Side-chain changes in a nanobody against a Cupriavidus HPr domain-containing protein

The starting design was a nanobody (VHH) that sat against a largely helical surface of an HPr domain-containing protein from Cupriavidus. All structures here were predicted, and every binding outcome was inferred from them without measurement. Residues are numbered sequentially along each chain, not by an antibody scheme.

Target sequence: MSSPHGLQGRRATRLTTTASQFECNIQLSSNDCAADAKNVSEVMRLSARAGLRLRIQASGPDESVALRVICALLTD

Starting nanobody: QLQLVESGGGLVQAGGSMRLSCAASGSSFSDYEGWHRQAPGKQRELVAAIVNDKLVYDDSVKGRFTISRDNTKNTVYLQMNSLKVEDTAVYYCARDDSSGEDRFYWGQGTQVTVSS

The predicted pose of the binder on its target:
Amino acid sequence: MSSPHGLQGRRATRLTTTASQFECNIQLSSNDCAADAKNVSEVMRLSARAGLRLRIQASGPDESVALRVICALLTD
Amino acid sequence: QLQLVESGGGLVQAGGSMRLSCAASGSSFSDYEGWHRQAPGKQRELVAAIVNDKLVYDDSVKGRFTISRDNTKNTVYLQMNSLKVEDTAVYYCARDDSSGEDRFYWGQGTQVTVSS
């Protein structure tokens, strides 16, 4: 479940900065919109269209720990 | 400016224990406080982190390492037990600063060497 404030402004930058620490590819999606979590412009565009649900997918050598960190960052 | 100072590294025999400390100077609010490590010829990898008060561990250290925080000292610890030669690396602490610029701050690193 996405936070209503999870991807706005500075939150998008913090998410992107944290996601960029990982080698794997990290995708965020909601409905028919998707964003590369390492790309702040895409994340901000997603937040403008995102519903209350946000899906996180990670693919690569550090995918498991990256998914856990990003999930924890986006939830209370 | 937020500054991070690691301490506690050194030489230890396999099977031994060691505690690393990361003291932060300056006031900050952080969503992410973590320990990373880099062995020669390898990419830096996450070891353990506190993310919005949730604990995250790399699978290779789960059950052996414990991350914790002392808010009164603005210090984050990494307790490392049952150390293996494969744990040999430079250990860096890192945290974001969500109260000012959206930046990731890194310590200078502390060497941990595990001998067989």
């Amino acid at each position: 479940m996405s936070s209503p404030h999870g991807l706005q402004g500075r939150r998008a930058t913090r998410l992107t900065t944290t996601a960029s620490q990982f080698e794997c590819n990290i995708q965020l999606s909601s409905n028919d919109c998707a964003a590369d979590a390492k790309n702040v412009s895409e994340v901000m565009r997603l937040s403008a269209r995102a519903g209350l649900r946000l899906r996180i997918q990670a693919s690569g050598p550090d995918e498991s720990v990256a998914l856990r960190v990003i999930c924890a960052l986006l939830t209370d | 400016q937020l500054q991070l100072v690691e301490s506690g590294g050194g030489l230890v025999q396999a099977g031994g224990s060691m505690r690393l400390s990361c003291a932060a100077s300056g006031s900050s609010f952080s969503d992410y406080e973590g320990w990373h490590r880099q062995a020669p010829g390898k990419q830096r990898e996450l070891v353990a982190a506190i993310v919005n008060d949730k604990l995250v561990y790399d699978d290779s250290v789960k059950g052996r390492f414990t991350i914790s925080r002392d808010n009164t000292k603005n210090t984050v610890y990494l307790q490392m037990n049952s150390l293996k030669v494969e744990d040999t690396a430079v250990y860096y602490c890192a945290r974001d600063d969500s109260s000012g610029e959206d930046r990731f701050y890194w310590g200078q690193g502390t060497q941990v060497t595990v001998s067989s």

In CDR1, D31 formed a salt bridge with target R14, and Y32 lay against target T18 and V69. In CDR2, V51, K54 and V56 covered target R68, V69, A72 and L73, while N52 hydrogen-bonded to the target backbone. In CDR3, S98 and D102 met the region around target R14, and F104 rested on target T17 and Q21. The framework also took part: Q43 met target E23, L46 touched target F22 and V65, and D59 paired with target R68. Each mutant was built on and compared with the baseline, the best design up to that point.

1. D102P was predicted to improve binding and became the baseline. The CDR3 aspartate had lain against target R10, T13 and R14, whereas proline touched only T13. Proline restricts the backbone, so a better-organized loop may have outweighed the lost contact.

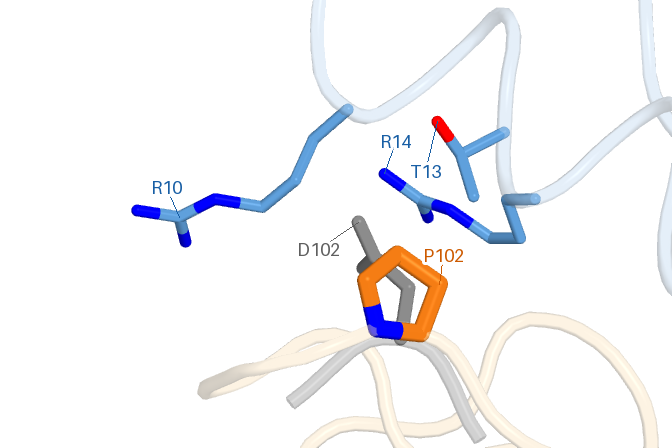
D102P beside target R10, T13 and R14, with the old side chain gray, the new one orange and target residues blue. In every panel, a dashed line is a polar contact in that particular model; the description keeps to bonds found in a majority of the models.

2. S99L ranked better and was carried forward. Both side chains only grazed target R10, but backbone hydrogen bonds appeared between binder S98 and target R14 and between binder P102 and target T17. The benefit may therefore have come from how CDR3 settled.

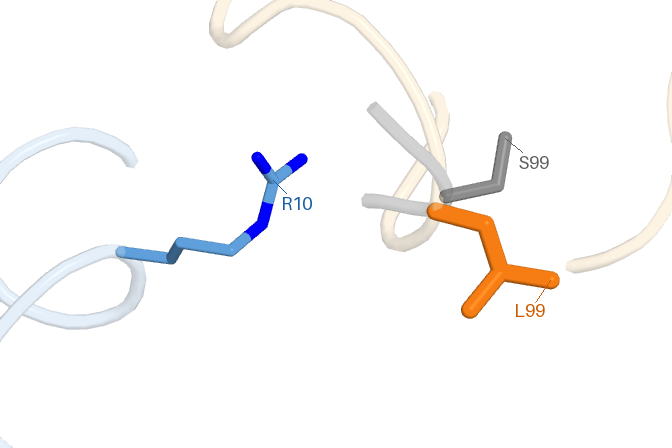
S99L in CDR3, shown with target R10.

3. F104Y was expected to reduce affinity, so phenylalanine stayed. Tyrosine still covered target T17, T18 and Q21 and added a hydrogen bond to T18, while binder S98 lost its backbone bond to target R14. Burying a hydroxyl means stripping away its water, a cost the new bond may not have repaid.

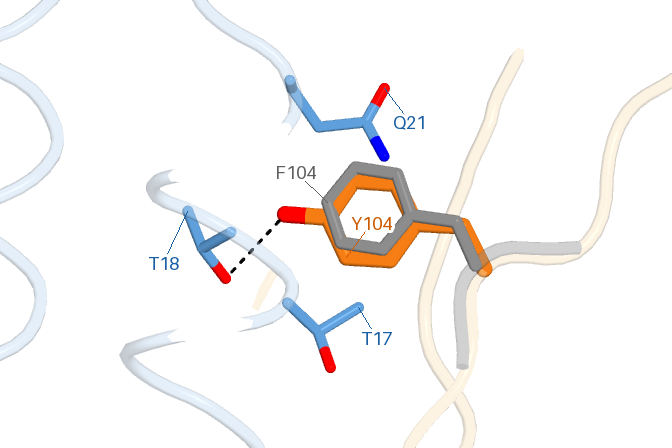
F104Y with target T17, T18 and Q21.

4. With V51I the modelled interface deteriorated, and the change was dropped. Isoleucine in this CDR2 position met target V69, A72 and L73 as valine had, but binder P102 lost its backbone bond to target T17. The extra carbon possibly shifted the nanobody on an already snug patch.

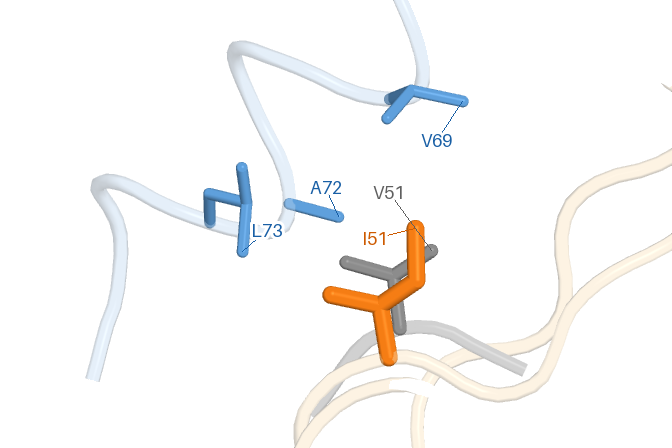
V51I next to target V69, A72 and L73.

5. Y57I ranked about level with the baseline and was not kept. This CDR2 residue bonded to target R68 through its backbone before and after, which probably explains the tolerance. Elsewhere, new packing against target R14 and V65 accompanied the loss of the CDR3 backbone bonds.

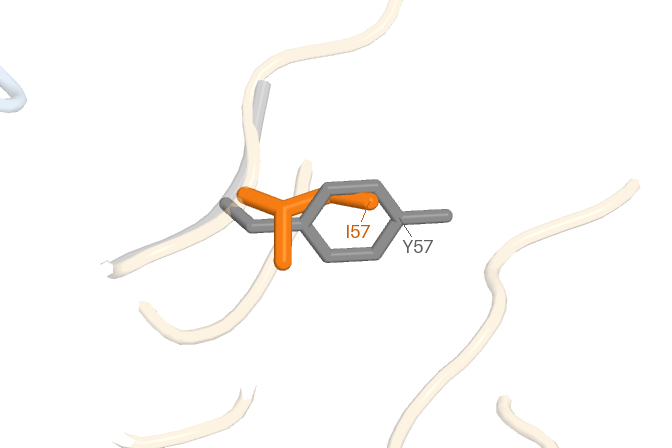
Y57I in CDR2, with no target residue near enough to draw.

6. F104S was predicted to impair binding severely and was discarded. Phenylalanine had spanned target T17, T18 and Q21, whereas the serine mutant could not be placed reliably on the target. A small polar side chain presumably could not replace the ring's broad nonpolar surface.

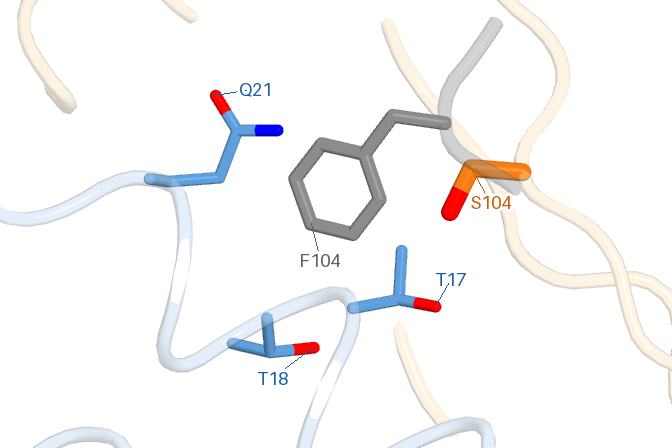
F104S shown with target T17, T18 and Q21.

7. Y32W ranked far worse, leaving tyrosine in CDR1. Tryptophan kept the contact with target V69 but lost target T18, and the CDR3 backbone bonds to target R14 and T17 disappeared. The larger ring may have fitted poorly enough to disturb the neighbouring loop.

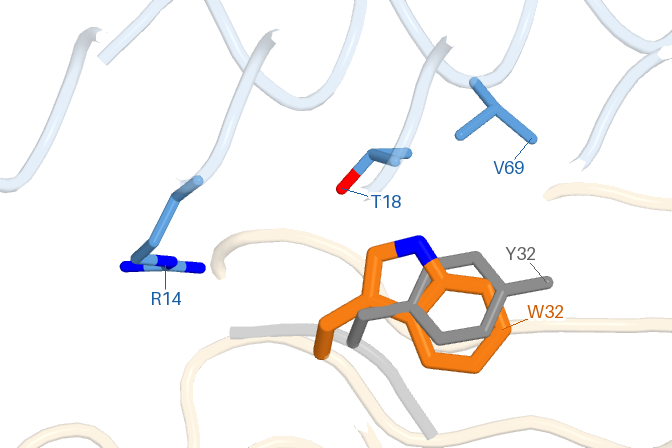
Y32W among target R14, T18 and V69.

8. V51L was expected to reduce affinity sharply and was set aside. Valine had nestled against target V69, A72 and L73, but no trustworthy arrangement emerged for the mutant. Leucine is similarly hydrophobic, so its greater length or different branching was the likelier problem.

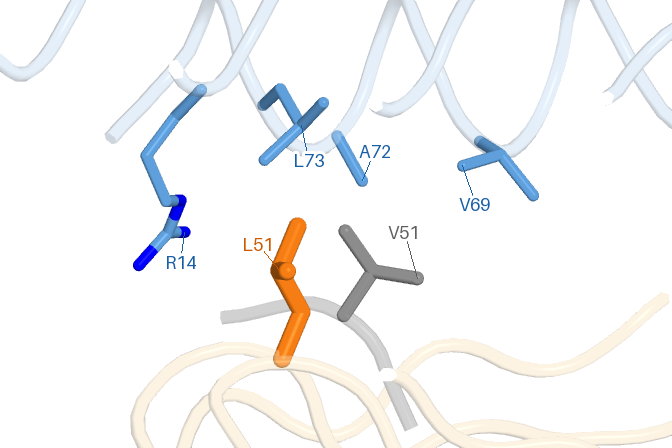
V51L with target R14, V69, A72 and L73.

9. For D31E, the modelled interface deteriorated, and aspartate was retained. The longer CDR1 side chain traded its salt bridge with target R14 for one with target R11, touched target L73 and approached target D76. The charge was unchanged, but the extra reach probably placed it less favorably, near another negative group.

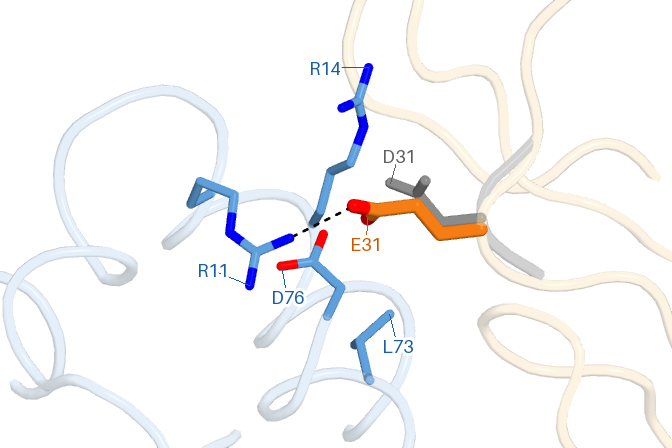
D31E alongside target R11, R14, L73 and D76.

10. N52I+S98N+E101D ranked far worse, and none of these changes was kept. N52 had bonded to the backbone of target A72 and L73, S98 had a backbone bond to target R14, and E101 had no consistent partner. The mutant's position on the target was too uncertain to interpret. Isoleucine cannot make asparagine's side-chain hydrogen bonds, a plausible cause, but the effects could not be separated.

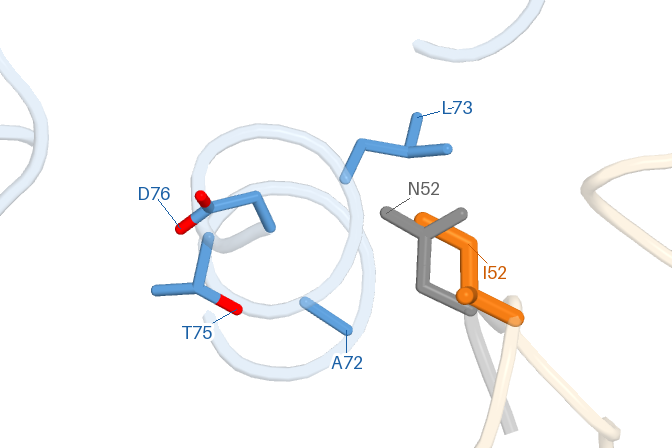
N52I near target A72, L73, T75 and D76.

11. D96N+S98I+L99F was expected to enhance affinity and became the baseline. In CDR3, N96 only brushed target R14, with which D96 had formed a salt bridge, and I98 packed against that arginine where S98 had made a backbone bond. F99, like leucine, scarcely reached target R10, while binder D31 gained contact with target L73. Arginine's hydrocarbon stem can accept nonpolar packing, which may have helped, though no single change could be credited.

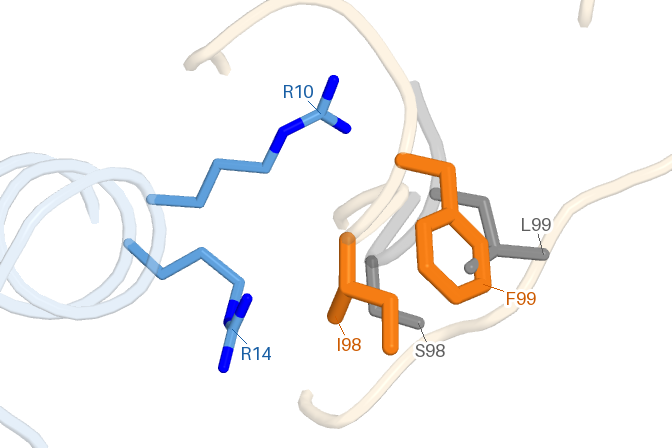
S98I and L99F with target R10 and R14.

12. Y32F was predicted to impair binding and was not adopted. Without its hydroxyl, the ring stayed on target V69 but exchanged target T18 for Q21. Binder H36 also engaged target Q21, while binder F104 lost target T18 and P102 lost its bond to target T17. The hydroxyl may have helped to position the ring.

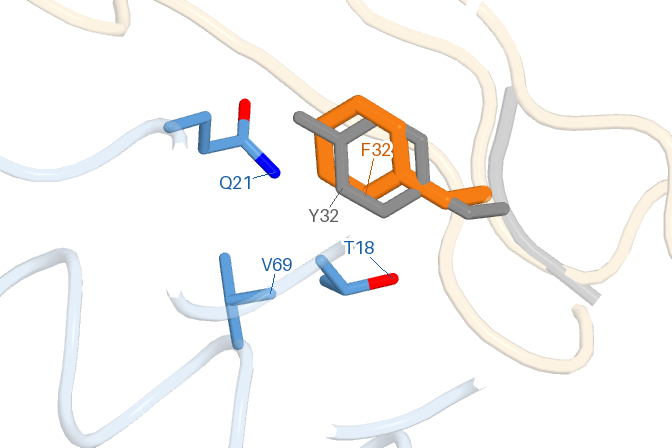
Y32F beside target T18, Q21 and V69.

13. D58N left predicted binding essentially unchanged, so the baseline stood. The CDR2 aspartate had skimmed target V65, and asparagine made similarly faint contact with target V65 and R68. Charge seemed to matter little at this peripheral position.

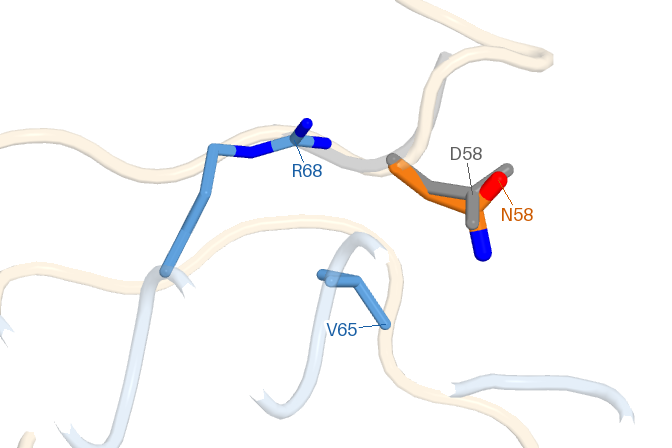
D58N shown with target V65 and R68.

14. V51I, now made on the baseline with the altered CDR3, ranked far worse and was again dropped. Valine had sat against target A72 and L73, and the mutant yielded no dependable complex. This again suggested limited room, although the contacts did not explain the larger penalty.

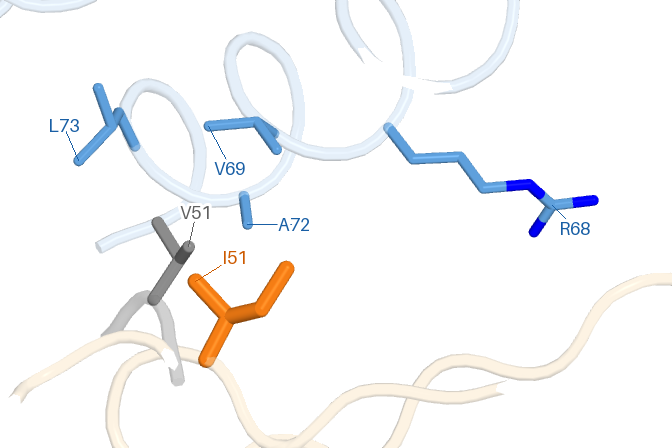
V51I with target R68, V69, A72 and L73.

15. With R103H the modelled interface neither improved nor deteriorated appreciably, and arginine remained. Either CDR3 side chain had only marginal contact with target T17, so there was probably little to gain or lose.

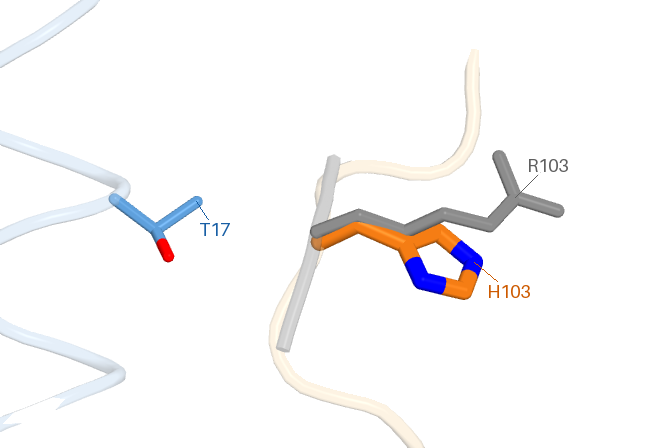
R103H next to target T17.

16. Y32D+Y57W+F104D was predicted to impair binding greatly and was rejected. Y32 and F104 had together covered target T17, T18, Q21 and V69, and the Y57 backbone had bonded to target R68. No reliable placement was found for the mutant. Replacing packed rings with small charged groups was a likely cause, but the individual contributions remained unresolved.

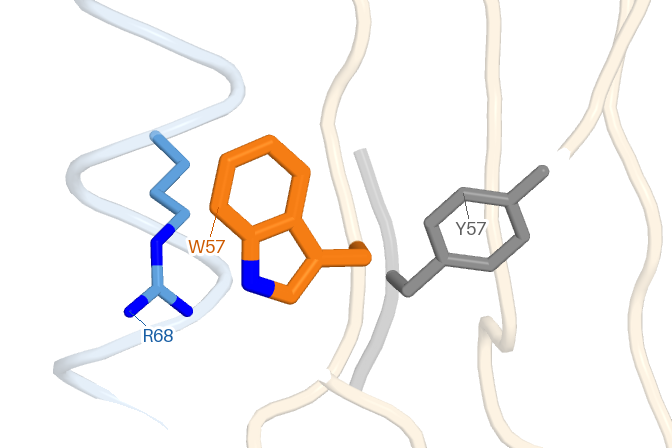
Y57W shown with target R68.

17. F104T made the modelled interface deteriorate markedly and was not retained. Threonine hydrogen-bonded to target Q21 but gave up the ring's packing across target T17, T18 and Q21. Binder Y32 and N96 gained hydrogen bonds to target Q21 and T18 respectively, while binder N52 and P102 lost theirs to target A72 and T17. Polar contacts apparently could not substitute for the aromatic surface.

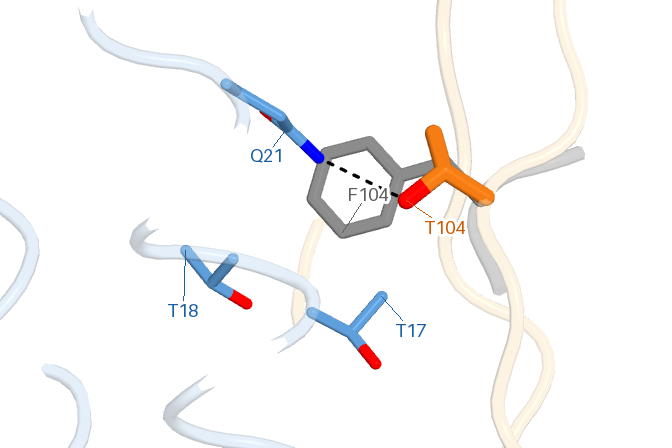
F104T beside target T17, T18 and Q21.

The best design overall was mutant 11, which carried D96N+S98I+S99F+D102P relative to the start. It ranked far better than the starting design, and its interface was predicted with moderate confidence.

Final nanobody: QLQLVESGGGLVQAGGSMRLSCAASGSSFSDYEGWHRQAPGKQRELVAAIVNDKLVYDDSVKGRFTISRDNTKNTVYLQMNSLKVEDTAVYYCARNDIFGEPRFYWGQGTQVTVSS

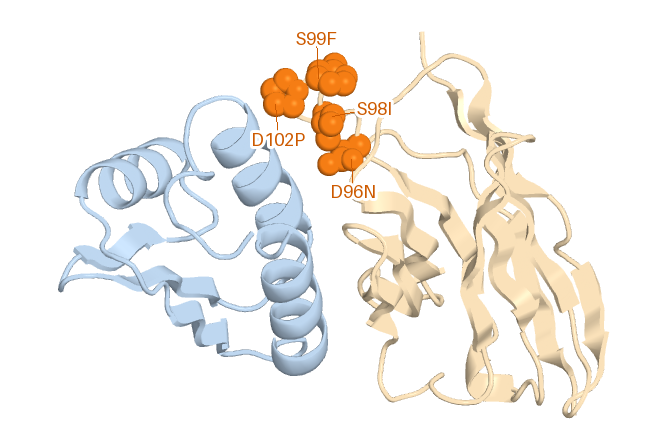
The whole final complex, with the target pale blue, the binder pale orange and side chains that differ from the start as orange spheres.

Against this target, the predictions favored phenylalanine at binder position 104 over target T17, T18 and Q21, tyrosine at 32 against target T18 and V69, and a compact valine at 51 on target A72 and L73. They preferred the short aspartate at 31, paired with target R14. The best design also kept N52 bonded to the target backbone and D59 paired with target R68, although neither was tested alone. All the predicted gains came in CDR3, from proline at 102, leucine at 99, and then N96, I98 and F99 as a group. The single changes at binder positions 57, 58 and 103 made little difference. The predictions argued against extra bulk at 51, a longer acid at 31, other aromatic rings at 32, and either an added hydroxyl or a small polar side chain at 104.